User: The target is the Tetratrico peptide repeat group 5 domain-containing protein from Aeromonas.

Target sequence: MKQLNTLKAEGRIEEARQHGLLQLIEHPTHAELHYEVASLHDMLGREAQAIPLYQKAVSLGLGESSLRGALLGLGSSYRTTGRHAEALATFDEALSRFPDAVEFKVFRAMTCYNLGRSKEGMETLLGILATTTTDPALLPYRRAMALYAEDLDRRW

Starting minibinder: SYRRYLRRLVARVEERHRTGEHGGRSGPDARVAYYAAQLLAYYMEHDPDSPRVDAAAIVIEILLA

Here is the predicted structure of the unmutated complex.
């Protein structure tokens, strides 16, 4: 724990990963530790190896902040490794738990693109932009963006 | 069976450890995998219902991938 945090703080991410893996054996039901070790694999571009650790962390029971991060990491790891249907299911589960979490909507929209559902992805992103933009050049167009977010193919 | 799978997992790590000693490029991952395999073998014999069995297996699987 303390040694793991020290290695991370010093930027020794591979050493932190290796130490963390051994700590998992000594603390096999420590959900937050599984999440931390999963994120180390993710940081190193080892998303396929992160997936089983994220899954274990979620199954062991995480606090809400960590659960939010773990579901994002899991879904993103699925997407990056080409497991797009599993990514979509993960982000849908995340949104059922955290309905206001904009990050899941963004990554879900990216996954929609991977699945050949680009219209749905664009509609989602337009809806987010319409409700969150503060750019003065976009403010006059918020209503139009919201209407096209309902159906991008809308005609008058 | 799962127990047979776990024994094979340990054997794979022990084989890699042996061949790595003859000039392989064994690194820190190889040492971690070896320690995890020894822990797996220990818990399989002495406490087969421990959650440490599954944890050691997961660690080995990640390091062998």
């Amino acid at each position: 724990m303390k040694q793991l945090n020290t290695l991370k703080a010093e930027g020794r991410i591979e050493e932190a990963r290796q130490h963390g893996l051994l700590q998992l054996i000594e603390h096999p039901t420590h959900a937050e530790l599984h999440y931390e070790v999963a994120s180390l694999h993710d940081m190193l571009g080892r998303e396929a190896q992160a997936i089983p650790l994220y899954q274990k962390a979620v199954s062991l029971g995480l606090g809400e902040s960590s659960l939010r991060g773990a579901l994002l990491g899991l879904g993103s790891s699925y997407r990056t490794t080409g497991r797009h249907a599993e990514a979509l299911a993960t982000f849908d589960e995340a949104l059922s738990r955290f309905p206001d979490a904009v990050e899941f909507k963004v990554f879900r929209a990216m996954t929609c693109y991977n699945l050949g559902r680009s219209k749905e992805g664009m509609e989602t992103l337009l809806g987010i932009l319409a409700t969150t933009t503060t750019d003065p050049a976009l403010l006059p167009y918020r209503r139009a963006m919201a209407l096209y977010a309902e159906d991008l193919d809308r005609r008058w | 069976s799962y127990r047979r799978y776990l024994r094979r997992l340990v054997a794979r790590v022990e084989e890699r450890h042996r061949t790595g000693e003859h000039g392989g490029r064994s690194g820190p991952d190889a040492r971690v995998a070896y320690y995890a395999a020894q822990l797996l073998a220990y818990y399989m014999e002495h406490d087969p219902d421990s959650p440490r069995v599954d944890a050691a297996a997961i660690v080995i699987e990640i390091l062998l991938a």

Model: Every structure and binding outcome discussed here is a computational prediction, not a measurement.

User: What happens on changing the binder's isoleucine 62 to aspartate?

Model: Ile62, in helix 3, rests against the target's Gln49 and Leu53, and its backbone hydrogen-bonds to Gln49. The substitution is predicted to impair binding severely, so the starting sequence remains the working design. Asp62 forms a salt bridge with target Arg17 and a hydrogen bond to His41, but leaves Leu53. These polar contacts probably cannot repay the cost of burying a charge.

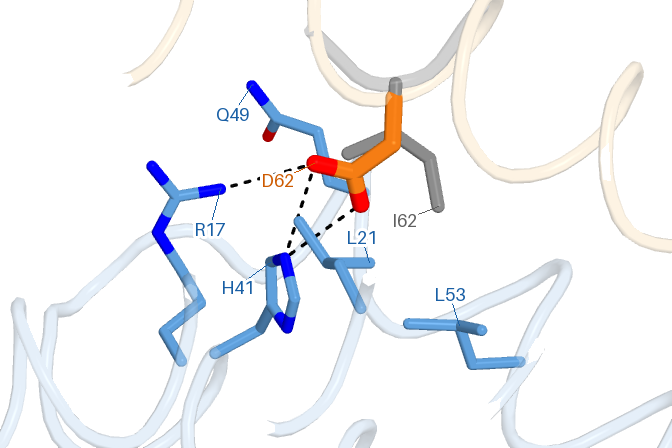
Isoleucine 62 to aspartate, with the old side chain gray, the new one orange, and target Arg17, His41, Gln49 and Leu53 blue. Each close-up shows one of several predicted models, with close polar atoms joined by dashes; the description keeps to bonds found in a majority of the models.

User: What about alanine 36 to leucine, isoleucine 58 to tyrosine and isoleucine 62 to leucine together?

Model: Ala36, in helix 2, grazes target Ile25, while Ile58, in helix 3, grazes the Leu53 that Ile62 contacts. This mutant is expected to be a much weaker binder. All three new side chains meet the target, but binder Val32 and Leu39 lose target Leu22 and Ile25. Added bulk may displace helix 2, though no single substitution can be blamed.

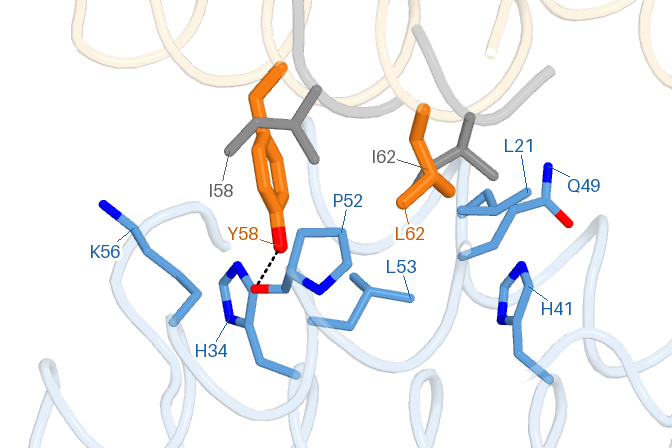
Isoleucine 62 to leucine and isoleucine 58 to tyrosine, with target His34, Gln49, Leu53 and Lys56.

User: And isoleucine 62 to serine alone?

Model: Replacing the isoleucine beside target Gln49 and Leu53 is predicted to impair binding. Ser62 hydrogen-bonds to the Gln49 backbone and still touches Leu53, but a small polar side chain probably covers this patch less well.

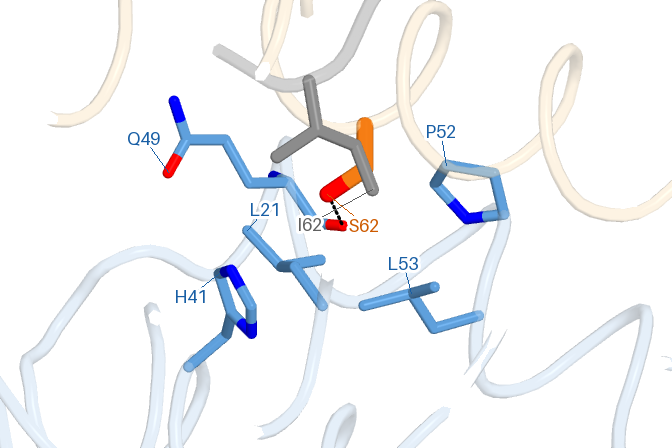
Isoleucine 62 to serine, with target Gln49, Pro52 and Leu53.

User: How does isoleucine 58 to leucine fare?

Model: Ile58 only brushes target Leu53. The modelled interface improves, and Leu58 enters the working design. It lies against target Lys56, suggesting that leucine, which branches farther from the backbone, better reaches the lysine's hydrocarbon stem. Leucine also suits helices well.

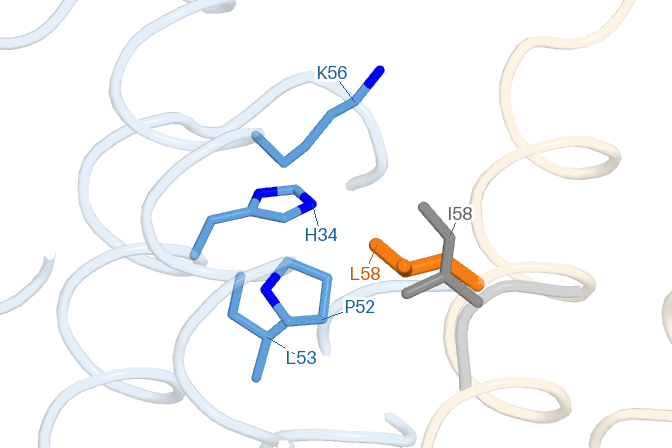
Isoleucine 58 to leucine, with target Leu53 and Lys56.

User: What about serine 26 to proline, proline 28 to alanine and valine 59 to arginine?

Model: The binder's Ser26 is a loop residue without a steady partner, its Pro28 in helix 2 skims target Gln18, and its Val59 in helix 3 sits on target Leu21 and Ile25. The modelled interface deteriorates sharply, and the binder cannot be placed reliably. A charge facing that hydrophobic patch is a plausible cause, but is not tested alone.

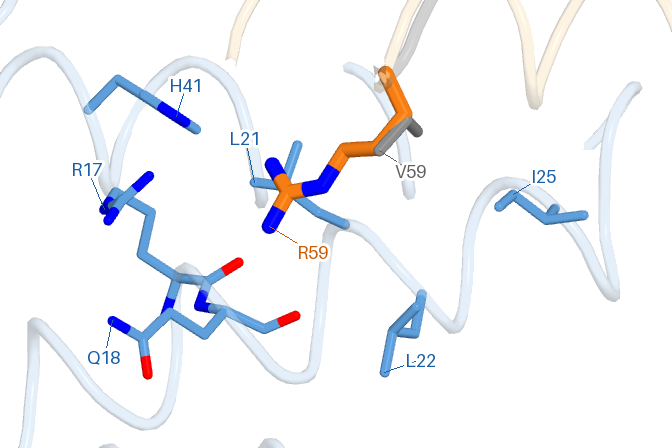
Valine 59 to arginine, overlaid on the working design's pose, with target Leu21, Leu22 and Ile25.

User: What does valine 59 to tryptophan do?

Model: Val59 nestles against target Leu21 and Ile25. With tryptophan there, the design is expected to be a far weaker binder. No dependable bound arrangement emerges. Tryptophan is hydrophobic too, so its size is the likely problem.

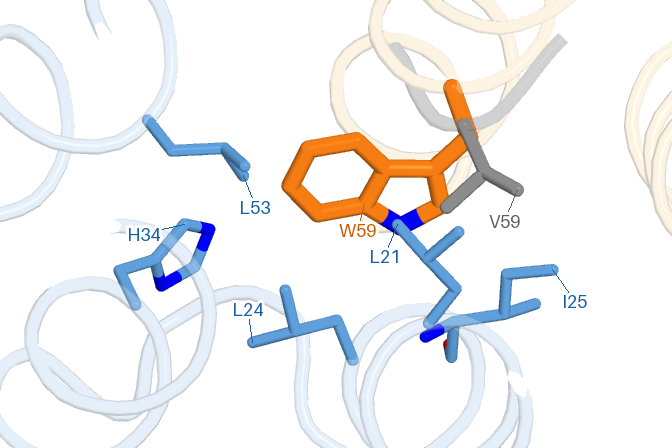
Valine 59 to tryptophan, with target Leu21, Leu24 and Ile25.

User: And serine 26 to glutamine, aspartate 29 to tryptophan and alanine 36 to tryptophan?

Model: Asp29, in helix 2, forms salt bridges with target Arg17 and Arg46. Ala36 just reaches target Ile25, and Ser26 has no lasting contact. The combination is predicted to impair binding greatly and leaves the binder's position uncertain. Lost charge pairing, crowding by the large rings, or both could be responsible.

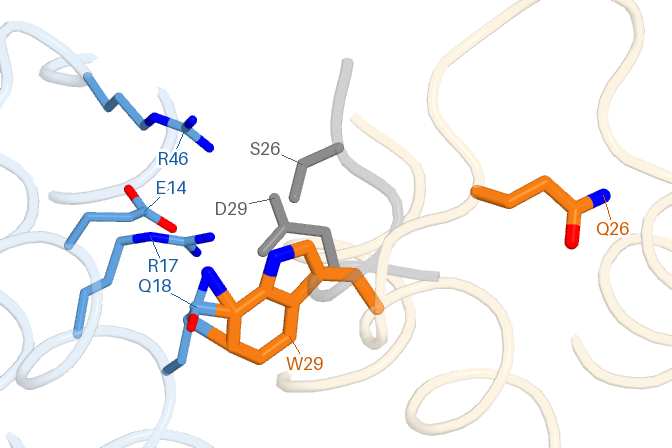
Aspartate 29 to tryptophan and serine 26 to glutamine, with target Glu14, Arg17, Gln18 and Arg46.

User: What follows from tyrosine 35 to glutamate?

Model: Tyr35, in helix 2, leans on target Leu22. The substitution is predicted to improve binding, so Glu35 joins Leu58 in the working design. It keeps the Leu22 contact, while binder Val32 gains target Leu21, and binder Tyr43 and Arg52 engage target Glu26. Removing the bulky ring may let the helices settle more comfortably.

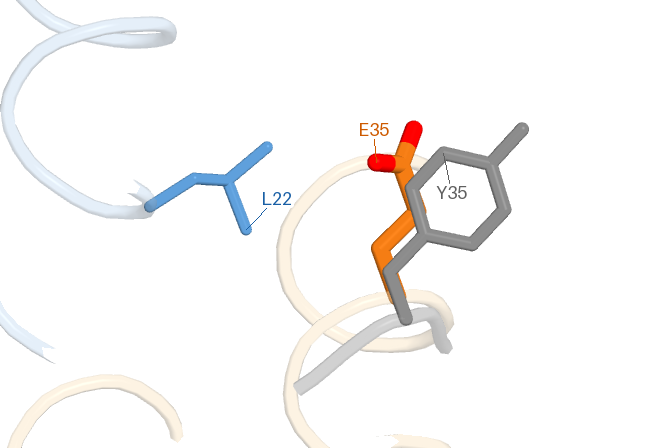
Tyrosine 35 to glutamate, with target Leu22.

User: How about glutamate 35 to aspartate, leucine 39 to tyrosine and isoleucine 62 to glutamate?

Model: Glu35 touches target Leu22, Leu39 in helix 2 touches Ile25, and Ile62 covers Gln49, Pro52 and Leu53. The modelled interface deteriorates badly. Asp35 scarcely reaches Leu22, Tyr39 bonds to target Glu26 while binder Tyr43 and Arg52 lose it, and Glu62 lacks the backbone hydrogen bond to Gln49. The charge at 62 is suspect, given the aspartate result there, but the effects cannot be separated.

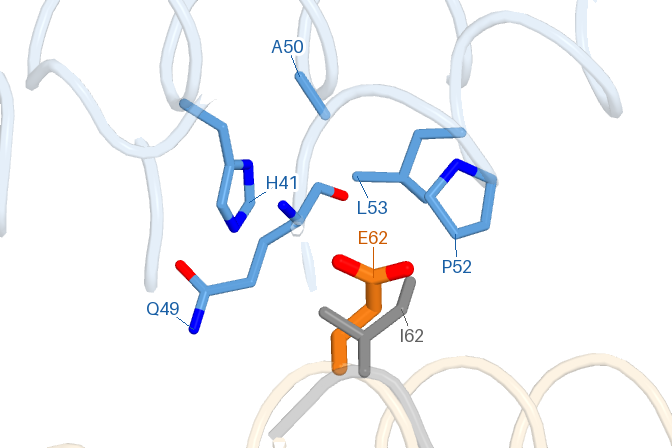
Isoleucine 62 to glutamate, with target Gln49, Pro52 and Leu53.

User: What about arginine 25 to serine?

Model: Arg25 lies in a binder loop and makes no consistent target contact. Predicted binding is essentially unchanged, and the working design keeps arginine. Serine finds no partner either, which probably explains the indifference.

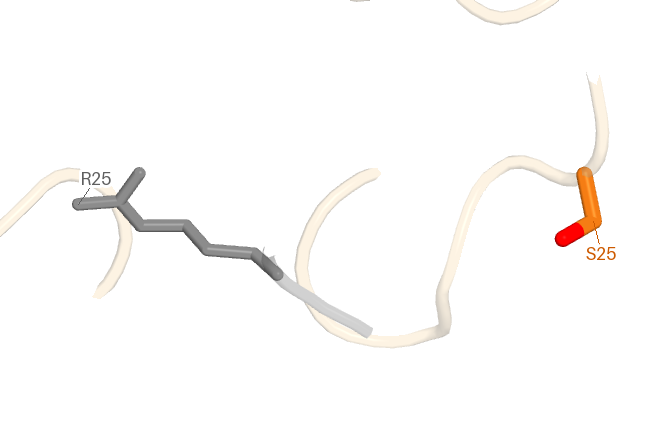
Arginine 25 to serine, with the earlier binder overlaid on the new pose and no target residue near enough to draw.

User: And valine 32 to glycine, alanine 36 to tryptophan and valine 59 to tryptophan?

Model: Val32, in helix 2, contacts target Gln18, Leu21 and Leu22. Ala36 brushes Leu22 and Ile25, and Val59 meets Leu21 and Ile25. A much weaker binder is expected, with no trustworthy placement on the target. Trp59 is damaging enough alone, so this says little about the other substitutions.

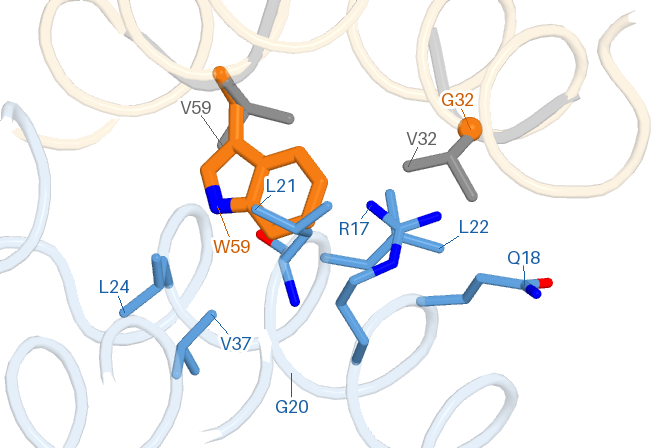
Valine 59 to tryptophan and valine 32 to glycine, overlaid on the working design's pose, with target Gln18, Leu21 and Leu22.

User: How does tyrosine 43 to threonine fare?

Model: Tyr43, in helix 2, hydrogen-bonds to target Glu26. The mutant is expected to bind about as well, and is not carried forward. Thr43 has no stable contact, so that bond appears dispensable.

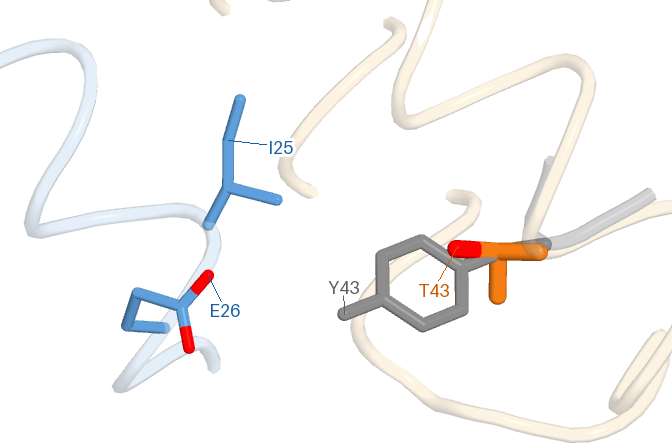
Tyrosine 43 to threonine, with target Ile25 and Glu26.

User: What does arginine 52 to lysine do?

Model: Arg52, in helix 3, forms a salt bridge with target Glu26 and rests on target Pro28. The modelled interface holds level, and arginine stays. Lysine preserves both interactions, so either long, positive side chain seems to serve.

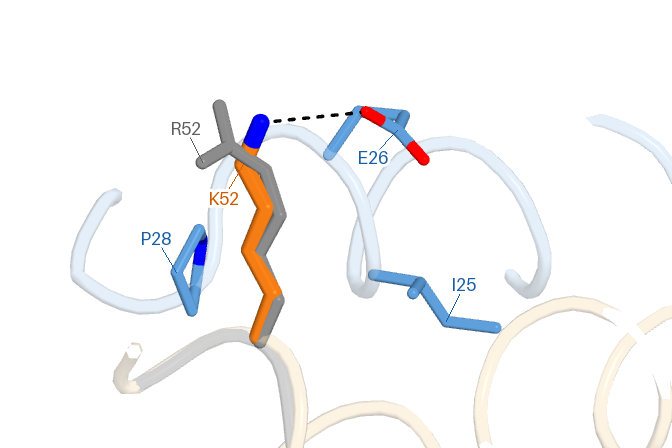
Arginine 52 to lysine, with target Ile25, Glu26 and Pro28.

User: And alanine 56 to leucine?

Model: Ala56, in helix 3, sits against target Ile25. This substitution is predicted to impair binding severely. Leu56 still touches Ile25 and some contacts appear elsewhere, but binder Val32 loses target Gln18 and Leu21, and Glu35 loses Leu22. The larger side chain probably acts as a wedge that shifts helix 2.

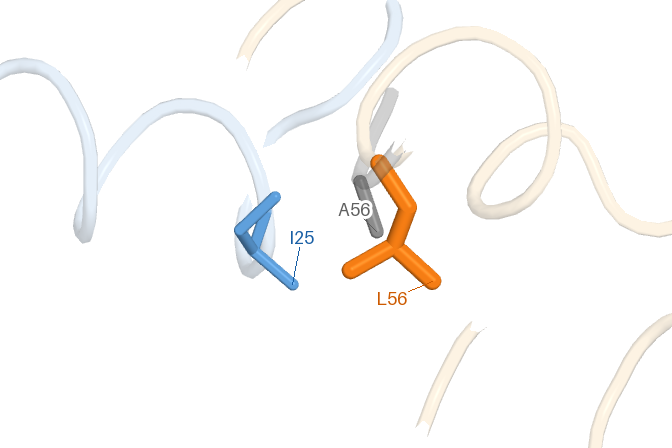
Alanine 56 to leucine, with target Ile25.

User: What happens with glutamate 35 to threonine?

Model: Glu35 lies against target Leu22. Binding is predicted to stay about the same, and glutamate is retained. Thr35 keeps Leu22, although binder Val32 loses target Leu21 and the bonds to target Glu26 disappear. The earlier gain at 35 therefore seems to owe more to removing tyrosine than to those contacts or the negative charge.

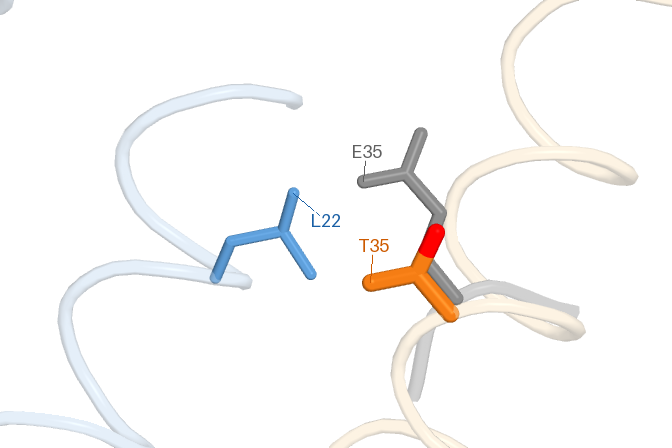
Glutamate 35 to threonine, with target Leu22.

User: What about valine 32 to serine, proline 51 to methionine and valine 59 to tryptophan?

Model: Between them, the valines cover target Gln18, Leu21, Leu22 and Ile25, while Pro51 in helix 3 meets target Pro28. The modelled interface deteriorates greatly, and no binding mode is well defined. Trp59 could again account for this, leaving the effects of Ser32 and Met51 unknown.

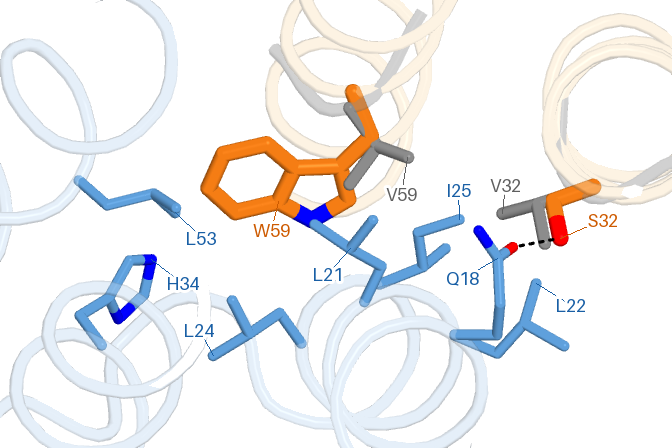
Valine 59 to tryptophan and valine 32 to serine, with target Gln18, Leu21, Leu22 and Ile25.

User: And glutamate 35 to arginine, arginine 52 to valine and isoleucine 62 to arginine?

Model: Glu35 touches target Leu22, Arg52 engages Glu26 and Pro28, and Ile62 covers Gln49, Pro52 and Leu53. This mutant is expected to be a far weaker binder. Its placement is too uncertain for contacts to explain why, though a charge at 62 may contribute.

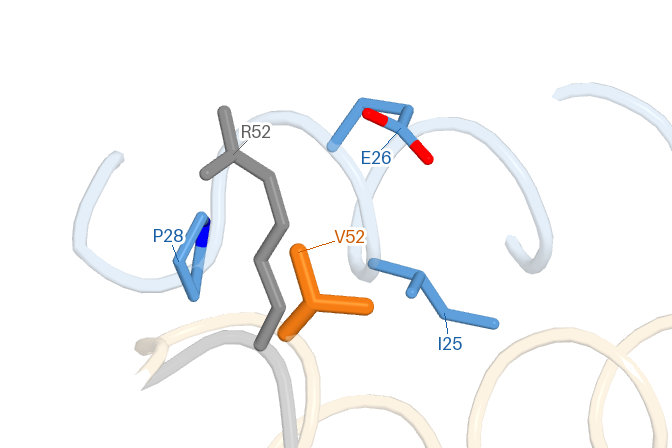
Arginine 52 to valine, overlaid on the working design's pose, with target Ile25, Glu26 and Pro28.

User: How about arginine 16 to glutamate, isoleucine 62 to valine and alanine 65 to glutamine?

Model: Neither Arg16 in helix 1 nor Ala65 at the binder's end has a steady target partner, while Ile62 lies on target Gln49, Pro52 and Leu53. Together the substitutions are predicted to improve binding, and all three enter the working design. Val62 keeps Gln49 and Leu53, Gln65 touches Gln49 and hydrogen-bonds to the backbone of target Ala48, and Glu16 stays off the interface. Binder Arg52 also gains bonds to the target backbone, while a few helix 2 contacts lapse. Extending the interface while keeping 62 hydrophobic may be what helps, but no substitution can take sole credit.

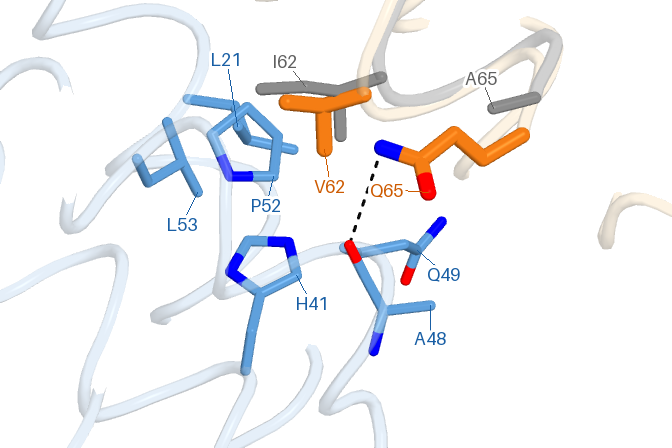
Isoleucine 62 to valine and alanine 65 to glutamine, with target Ala48, Gln49, Pro52 and Leu53.

User: Which design comes out best overall?

Model: It is the one carrying Glu16, Glu35, Leu58, Val62 and Gln65. Its interface is modelled with confidence, and it is expected to be a much stronger binder than the starting design.

Final sequence: SYRRYLRRLVARVEEEHRTGEHGGRSGPDARVAYEAAQLLAYYMEHDPDSPRVDAAALVIEVLLQ

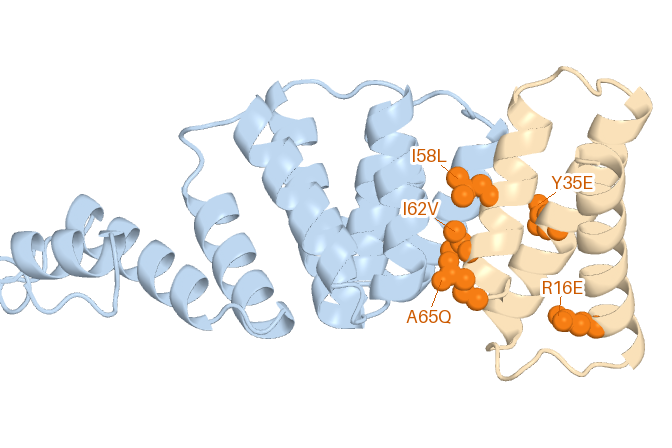
The whole final complex, with the target pale blue, the binder pale orange and side chains that differ from the start as orange spheres.

User: What does this target want from a binder?

Model: The predictions favor a close hydrophobic fit over target Leu21, Leu22 and Ile25, supplied by binder Val32, Leu39, Ala56, Val59 and Leu63, with 56 and 59 kept compact. Near target Gln49, Leu53 and Lys56, they favor leucine at 58 and a branched hydrophobic residue, isoleucine or valine, at 62.

Around that core, binder Asp29 pairs with target Arg17 and Arg46, Pro51 and Ala55 rest on target Pro28, and Gln65 reaches target Ala48, though none is tested alone. Glutamate or threonine is preferred to tyrosine at 35, arginine or lysine serves at 52, and positions 25 and 43 tolerate small polar replacements.

The predictions argue against bulk at 56 or 59 and against polar or charged residues at 62, even when these bring new hydrogen bonds or salt bridges.